# Mutations in a nanobody against B9 domain-containing protein 1

What does the binder see when it looks at this target? The target is B9 domain-containing protein 1 from Percomorphaceae, and the binder is a nanobody. The covered surface has a greasy middle, with F110, P79 and W82 on loops and Y183 on a strand. Around it lie polar and charged groups: H107, R117 and D184 on strands, K179 on a helix. P120 sits toward one edge.

How does the starting nanobody meet it? In CDR2, A50, T52 and L58 rest on target F110, Q56 bonds to several neighbors, and E54 forms a salt bridge with target R117. In CDR3, L98 covers target S80, W82 and F110 and pairs backbone to backbone with G81. In CDR1, Y31 lies against target P120.

Every structure and every effect below is computed by a structure prediction model that scores the interface; no experiment has confirmed any of it. Residues are counted straight along each chain, not by an antibody scheme. Each variant is compared with the baseline, the best design so far.

Target sequence: MAAANPSVFLLAVNGQIEGANFPEYDNLYCKYCFVYGHDWAPTTGLEEGITQITCKSGQSSHRLVWNFPLETTFKSTNPSGWPQLVLSVYGPDVFGNDVVRGYGATHVPFTPGQHTRTVPMFVPEPTWRLQKFTGWLLGRRPEYTDPKVVAQGEGREVTRVCSQGFVTVSFHIVTKDMKKMGYDTGPPAPAHTQSASTMWSTEEQP

Starting nanobody: QVQLVESGGGLVQAGGSLRLSCAASGSLFEYIAMGWYRQAPGKQRELVAAITDEGQTLYADSVKGRFTLSRDNAKNTVYLQMNSLKPEDTAVYYCNVLDAGDYWGQGTQVTVSS

Modelled complex:
Amino acid sequence: MAAANPSVFLLAVNGQIEGANFPEYDNLYCKYCFVYGHDWAPTTGLEEGITQITCKSGQSSHRLVWNFPLETTFKSTNPSGWPQLVLSVYGPDVFGNDVVRGYGATHVPFTPGQHTRTVPMFVPEPTWRLQKFTGWLLGRRPEYTDPKVVAQGEGREVTRVCSQGFVTVSFHIVTKDMKKMGYDTGPPAPAHTQSASTMWSTEEQP
Amino acid sequence: QVQLVESGGGLVQAGGSLRLSCAASGSLFEYIAMGWYRQAPGKQRELVAAITDEGQTLYADSVKGRFTLSRDNAKNTVYLQMNSLKPEDTAVYYCNVLDAGDYWGQGTQVTVSS
Repeated sequence: MAAANPSVFLLAVNGQIEGANFPEYDNLYCKYCFVYGHDWAPTTGLEEGITQITCKSGQSSHRLVWNFPLETTFKSTNPSGWPQLVLSVYGPDVFGNDVVRGYGATHVPFTPGQHTRTVPMFVPEPTWRLQKFTGWLLGRRPEYTDPKVVAQGEGREVTRVCSQGFVTVSFHIVTKDMKKMGYDTGPPAPAHTQSASTMWSTEEQP
Repeated sequence: QVQLVESGGGLVQAGGSLRLSCAASGSLFEYIAMGWYRQAPGKQRELVAAITDEGQTLYADSVKGRFTLSRDNAKNTVYLQMNSLKPEDTAVYYCNVLDAGDYWGQGTQVTVSS
């Protein structure tokens, strides 16, 4: 009796939050979470995390390095609601309190394989610049922003002109049963066809 | 909330071509993944093609090789180029964000005659 056909496809996400470039800030850490549609569910791994604090190593560039691992697997019945990685970067103000320095989001890549993404980071601004400046002077209130609001509202409340820096993320993507579920995730890429077959060997390596 | 307007549908003979357009309003279109869906009479709405903000595409097997999804971020528009149309492609076509709201426009009718 053949096994039943799959009722879901799988998306395995491995990678790293490699680092950031924030010209104006140092001593930053990053919180992340995955946001996905209601037909998606995580199966293994972490949906959220917090990196260590990092600092710029000397001069010359504004690069900050975390190399923080990502490892999460999802299942779904359809590609609608495809997962996004939502990022929040924090650092100290003049009083030493952590405040948000930027939000950003990117979709998990569709295509299997290695990908690198440069995610622009910005501050949501529902109020006027003048009121923000006076708020800064009066007492540095932390931003109250739900990460899911950033993912849902990328076209709603946030403007591109407020970019504060970038976070670099690398992904290694593996999918299973996408084709059996009726979907093709790759462009027609030229295959690097290796004609050599790999044979199992019972001999031990030297 | 992003407003989406579909256009470009019509009647075409089998083997013909149409190009659908989806114009979006709102900021940050360039950061949003978009999808085209279709619904034939008596069937459920199905995803036909999707495109990420980075330009990666995903297609249903039934249209792969015949349909091409692209985006023009300067015009806040996605395009679905439909070639080698078959009568089975007859449906109302809708665009929507890939990962968000339940709002659907009126769609654009595509009818492929034999």

1. What do E30R in CDR1 and Y59E in CDR2 do, together, to the binder's affinity for the target? Affinity is predicted to decrease, so the baseline stays. Position 30 has no steady target contact before or after. At 59, the backbone pairing with target D184 survives the change. The only new feature is binder K64 coming close to target K179, two positive charges that may repel. Beyond that, the contacts don't explain the loss.

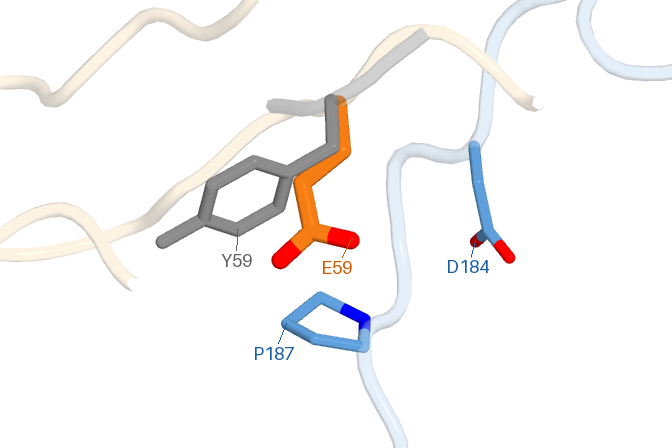
Close-up of Y59E, with the old side chain gray, the new one orange, and target residues D184 and P187 blue. Throughout, dashed lines are the polar contacts of just the one model drawn; the text counts only contacts that most of the models share.

2. Y31H in CDR1 plus A50L in CDR2: good idea or bad idea for binding? Bad idea; predicted binding drops sharply, and the baseline is kept. Before, Y31 lies against target P120 and the small A50 against target F110. Afterward the model settles on no reliable arrangement, so there are no new contacts to read. Leucine is bulkier than alanine, and crowding near F110 is a possible cause, but this pair can't separate the two mutations.

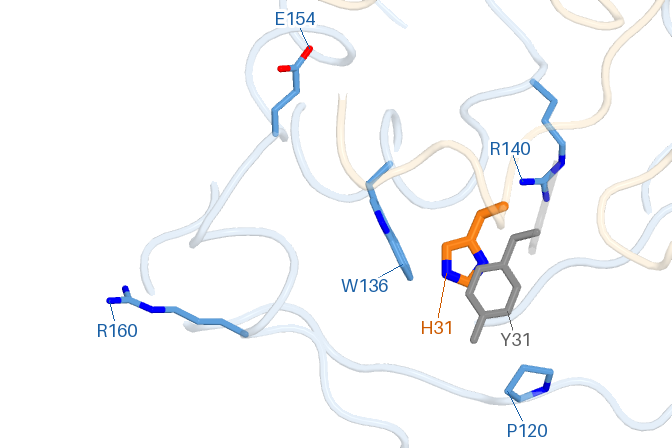
Close-up of Y31H with target residues P120, W136, R140, E154 and R160.

3. Does combining L28W in CDR1 with L98V in CDR3 compromise binding? Yes, by a wide margin in the prediction, and the baseline is unchanged. L28 starts out against target V158, while L98 covers S80, W82 and F110 and pairs with the backbone of G81. The variant gives no dependable pose. Valine is shorter than leucine, so it may fill the greasy patch less well, though the larger W28 could equally be at fault.

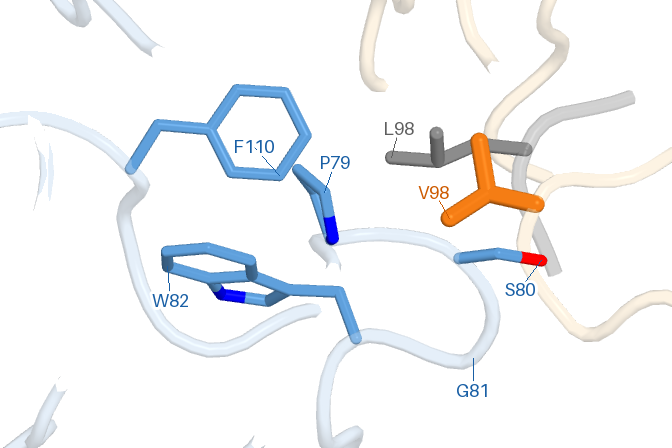
Close-up of L98V with target residues P79, S80, G81, W82 and F110.

4. Is binding preserved when A33T in CDR1 joins T57M in CDR2? No, it's predicted to be reduced, and neither mutation is kept. That may surprise you, because T33 gains a hydrogen bond to target H107 and also touches F110. M57 keeps only the slight contacts T57 had. But the whole pose shifts: binder Y37 loses its hydrogen bond to target S80, L58 leaves Y183, and D61 leaves K179. Perhaps the larger, polar T33 costs more in fit than its new bond returns.

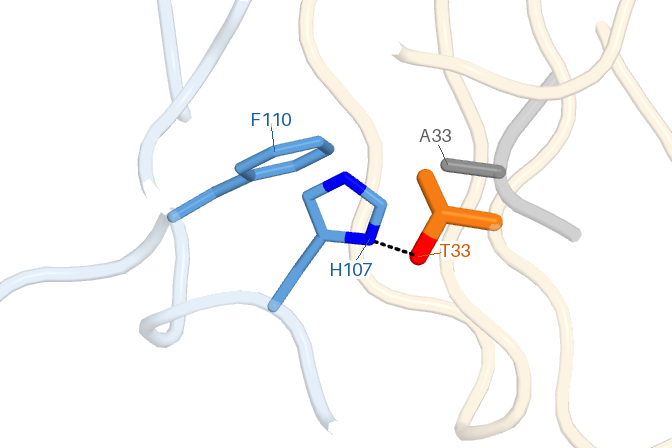
Close-up of A33T with target residues H107 and F110.

5. What verdict would you give E54G with T57S, both in CDR2: tighter, looser or the same? Looser, by prediction, so the baseline stands. E54 pairs its negative charge with the positive charge of target R117. Glycine has no side chain to do that, and only a faint contact remains. S57 also keeps little more than a graze of target F110 and T185. Losing the salt bridge is a likely reason, although the pose shifts too and the mutations came together.

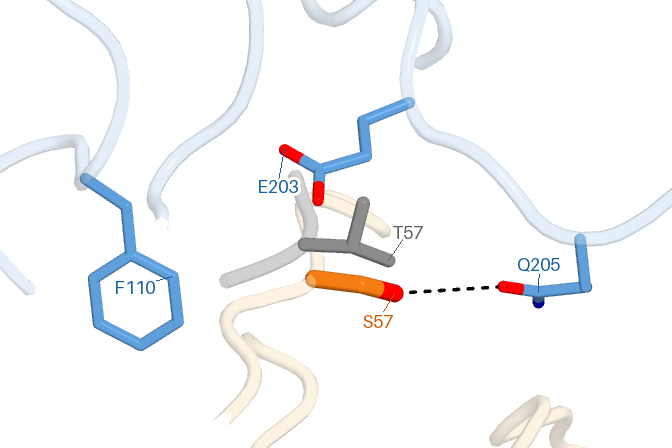
Close-up of T57S with target residues F110, E203 and Q205.

6. How do S27T and Y31H, both in CDR1, affect affinity? No discernible effect is predicted, and the baseline remains. T27 gives up a marginal contact with target V158. H31 merely grazes target P120 and F122, where Y31 had rested firmly on P120, and binder D61 loses its salt bridge with target K179. Now think back to Y31H beside A50L. Histidine at 31 looks tolerable here, which makes A50L the likelier source of that earlier collapse.

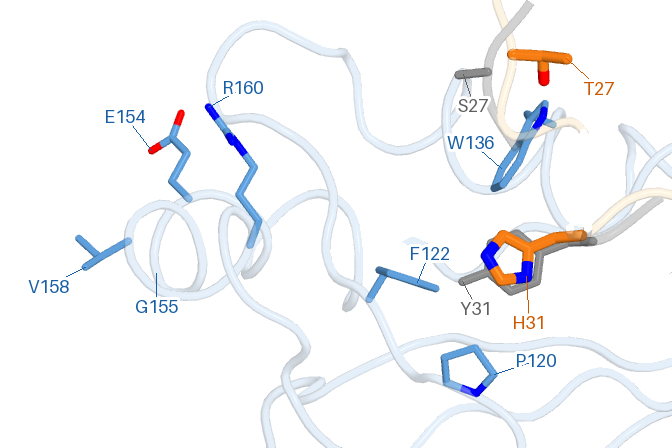
Close-up of S27T and Y31H with target residues P120, F122, W136, E154, G155, V158 and R160.

7. L28A in CDR1 and Y59D in CDR2: would you expect good or bad for binding? Bad; the prediction falls, and the baseline doesn't move. L28 loses its packing on target V158, and the small A28 only brushes W136. D59 keeps the backbone pairing with target D184, just as E59 did. Less greasy surface at 28 may contribute, but a smaller side chain at 59 could matter as well.

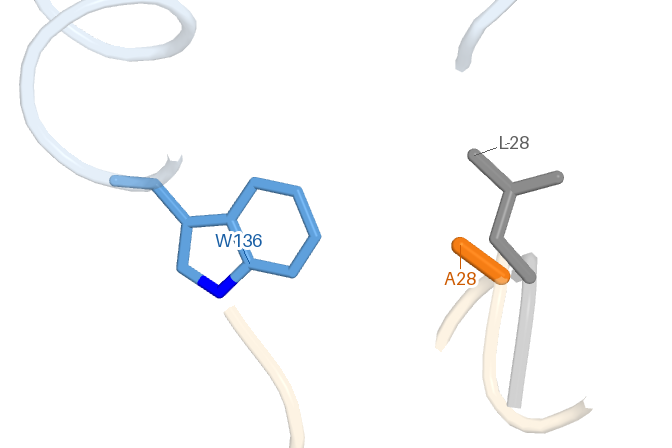
Close-up of L28A with target residue W136, the old binder laid onto the new pose.

8. Do Y31D in CDR1 and L58F in CDR2 compromise binding? Yes, severely, according to the model, and the baseline holds. Y31 had been against target P120, and L58 had been nestled among P79, F110, Y183 and T185. No trustworthy pose comes back. Two suspicions are reasonable: a charge at 31 is a poor match for a proline, or a bulky ring at 58 is too large for its pocket. The variant can't tell us which.

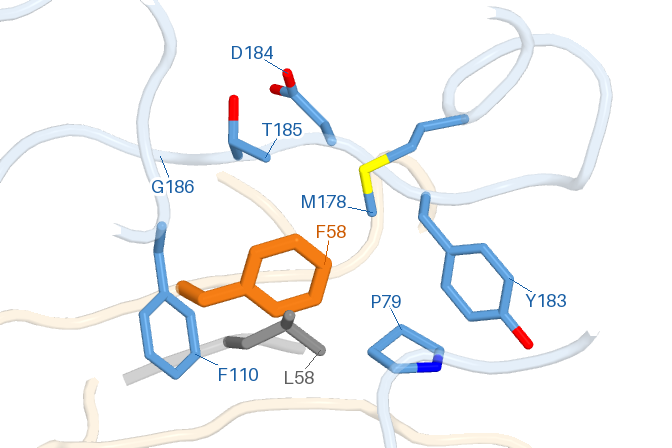
Close-up of L58F with target residues P79, F110, M178, Y183, D184, T185 and G186.

9. Is binding preserved with Q56E and L58I, both in CDR2? Preserved and improved, in the prediction, so both mutations enter the baseline. Q56 had hydrogen bonds to target T111, H115 and R117. E56 lets go of H115 but forms a salt bridge with R117, and its side chain also bonds to the backbone of F110 and T111. I58 keeps the greasy contacts of L58 and adds W82. The opposite charges at E56 and R117 probably help, though the credit is shared.

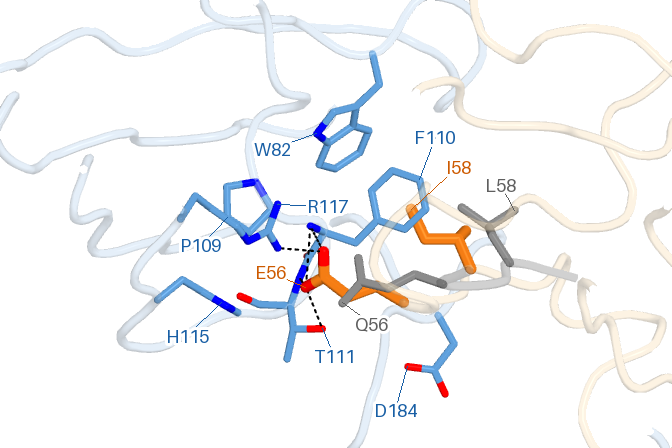
Close-up of Q56E and L58I with target residues W82, P109, F110, T111, H115, R117 and D184.

10. S27L and I32S in CDR1: tighter, looser or the same? The same, as far as the model can tell, and the baseline is left alone. Neither position has a steady target contact to begin with. L27 just reaches target K132, and S32 touches nothing steadily. With so little at stake at either position, a flat result is what the contacts would suggest.

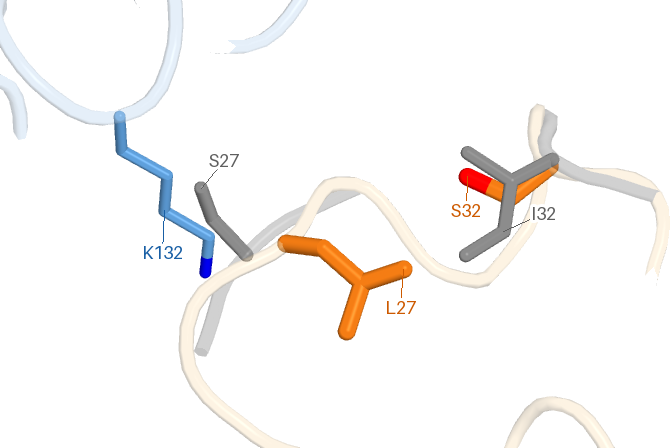
Close-up of S27L and I32S with target residue K132, the old binder laid onto the new pose.

11. What happens to affinity with Y59S in CDR2 and L98V in CDR3? It is predicted to decrease greatly, and the baseline stays put. S59 retains the backbone pairing with target D184. V98 is where the contacts fail: it only skims target P79, G81 and W82, losing F110 and the backbone pairing with G81. The shorter side chain probably covers the patch poorly. This is the second heavy loss containing L98V, each time with a different partner.

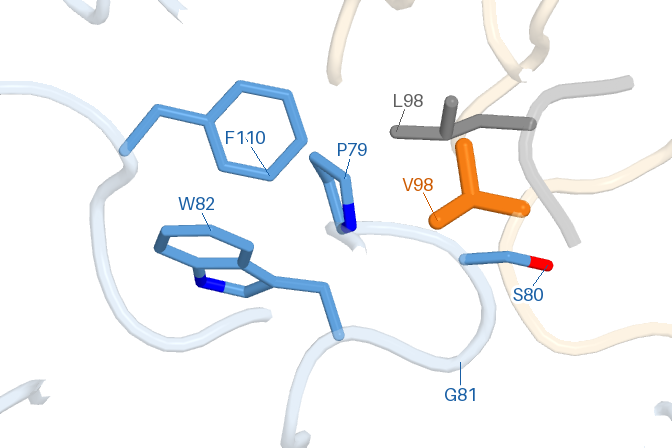
Close-up of L98V with target residues P79, S80, G81, W82 and F110.

12. Now L28H with Y31A, both in CDR1: good idea or bad? Bad; predicted binding drops, and the baseline is retained. L28 had only a slight contact with target R156, and H28 has none that is steady. Y31 had been lying on target P120 and F122, and A31 reaches neither. Losing a large aromatic side chain there is a plausible reason, with H28 as a possible accomplice.

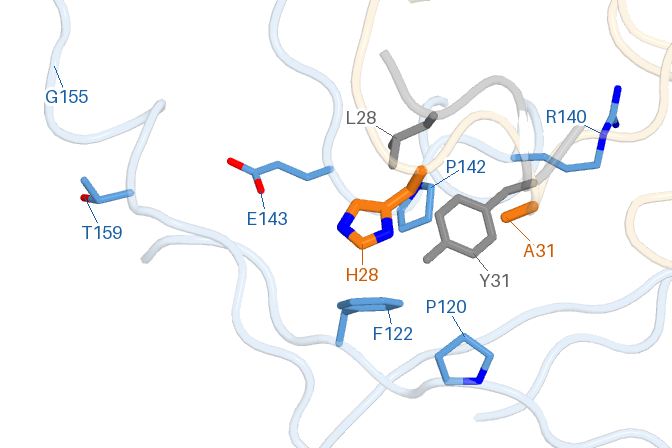
Close-up of L28H and Y31A with target residues P120, F122, R140, P142, E143, G155 and T159.

13. Is binding compromised by Y31N in CDR1 and A50D in CDR2? Yes, heavily, in the model's view, and the baseline survives. Y31's contacts with target P120 and F122 and A50's contact with F110 give way to no reliable pose. An aspartate facing a greasy phenylalanine is an unpromising match, so A50D is a fair suspect, but N31 changes at the same time.

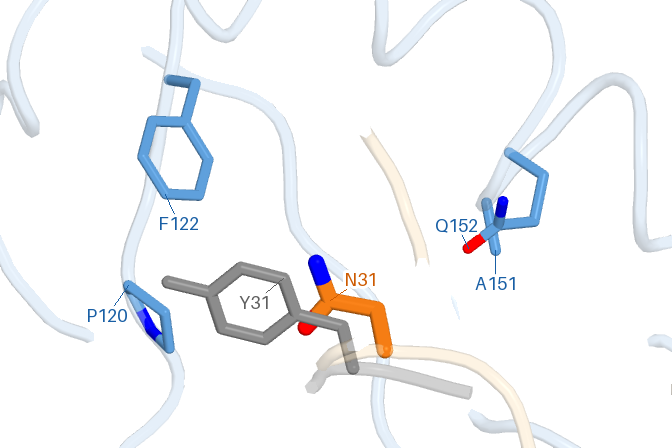
Close-up of Y31N with target residues P120, F122, A151 and Q152, the variant laid onto the earlier design's pose.

14. Is binding preserved with T52N and D53E, neighbors in CDR2? Preserved and improved, by prediction, and both mutations join the baseline. N52 stays on target F110 as T52 did. Position 53 changes more: D53 had no steady contact, whereas E53 hydrogen-bonds to target T106 and H107 and to the backbone of H107. The longer acidic side chain probably makes that reach possible. Nearby, binder I58 adds target M178, Y59 adds G186, and K64 bonds to the backbone of T185.

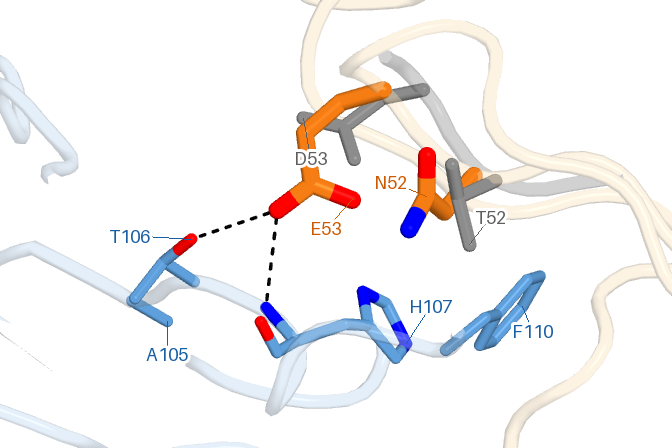
Close-up of T52N and D53E with target residues A105, T106, H107 and F110.

15. Your verdict on A50N with N52T, both in CDR2? Looser, and by a large predicted margin; the baseline is unchanged. Both positions had been resting on target F110, and no dependable pose replaces them. Notice that N52T only restores the starting residue, which earlier designs carried without collapsing. Suspicion therefore falls on A50N, which puts a larger, polar group against the phenylalanine.

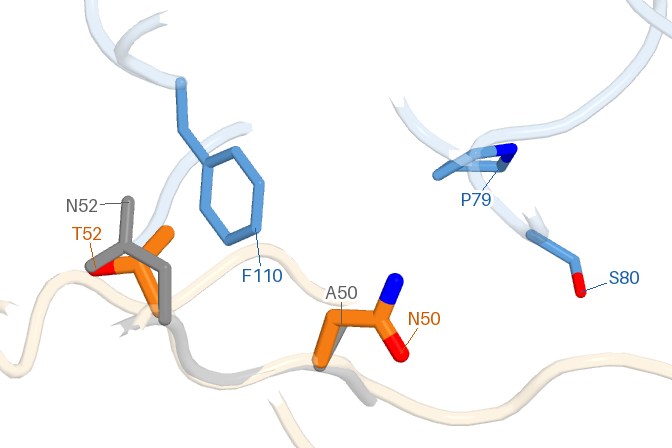
Close-up of A50N and N52T with target residues P79, S80 and F110, the variant laid onto the earlier design's pose.

16. How do Y59H in CDR2 and L98F in CDR3 change affinity? They are predicted to lower it greatly, so the baseline remains. F98 still covers target S80, W82 and F110, and even adds P79, but the backbone pairing with G81 is gone. H59 keeps its pairing with target D184 and loses G186. Binder A50 also comes away from F110. The bulkier ring at 98 may disturb the fit, though H59 could share the blame.

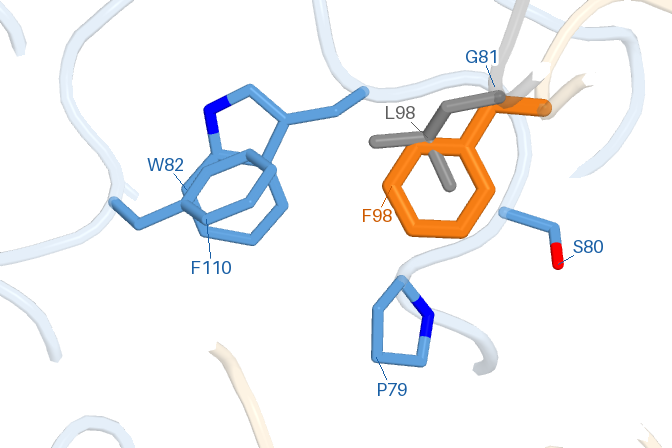
Close-up of L98F with target residues P79, S80, G81, W82 and F110.

17. Y31F and I32E, side by side in CDR1: good idea or bad idea? Neither, really; predicted binding holds steady, and the baseline is not replaced. F31 lies on target P120 and F122 just as Y31 did, which suggests the ring matters more than the hydroxyl. E32 loses a faint contact with target R156, and the backbone hydrogen bond from binder L47 to target Y183 disappears, with no visible cost.

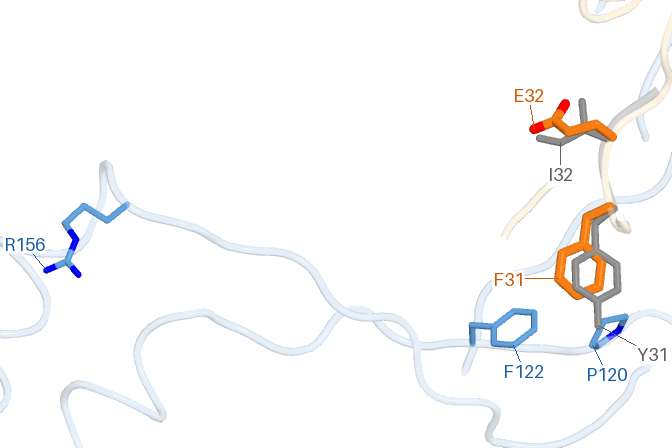
Close-up of Y31F and I32E with target residues P120, F122 and R156.

So which design finishes best? It is the start plus Q56E, L58I, T52N and D53E, all in CDR2, and it is predicted to bind far better than the start.

Final nanobody: QVQLVESGGGLVQAGGSLRLSCAASGSLFEYIAMGWYRQAPGKQRELVAAINEEGETIYADSVKGRFTLSRDNAKNTVYLQMNSLKPEDTAVYYCNVLDAGDYWGQGTQVTVSS

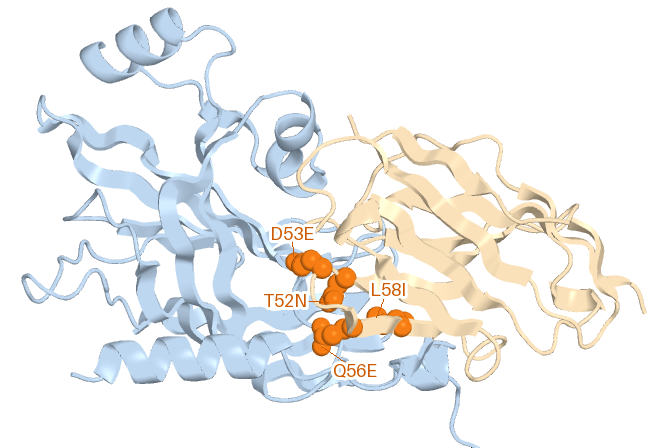
The whole final complex, target pale blue and binder pale orange, with the side chains that differ from the start as orange spheres.

What, then, does this target want from a binder? The predictions favor a snug, greasy center around target F110. Position 50 should stay small: leucine, aspartate and asparagine each appear in a collapse, always with a partner mutation. Position 98 wants leucine, since variants with valine or phenylalanine all fall badly. Position 58 suits a branched aliphatic side chain, while phenylalanine is doubtful.

Around that center, the predictions favor acids placed with care. E56 faces target R117, and E53 reaches T106 and H107. E54 also seems worth keeping beside R117. Each of the two gains came from a pair of mutations, so the individual shares are unknown.

At the edge, position 31 does well with an aromatic ring on target P120 and F122. Phenylalanine serves as well as tyrosine, histidine seems tolerable, and alanine, aspartate and asparagine appear only in losing variants. Position 59 is best left as tyrosine: glutamate, aspartate, serine and histidine all sit in losing variants, even though the backbone pairing with target D184 persists, so the contacts only partly explain why. Changes at 28 also accompany losses, never in isolation. Positions 27 and 32 look permissive.

What should be avoided? Bulk or polarity at 50, any tested replacement at 98, and trading a good overall fit for one new hydrogen bond, as A33T may have done.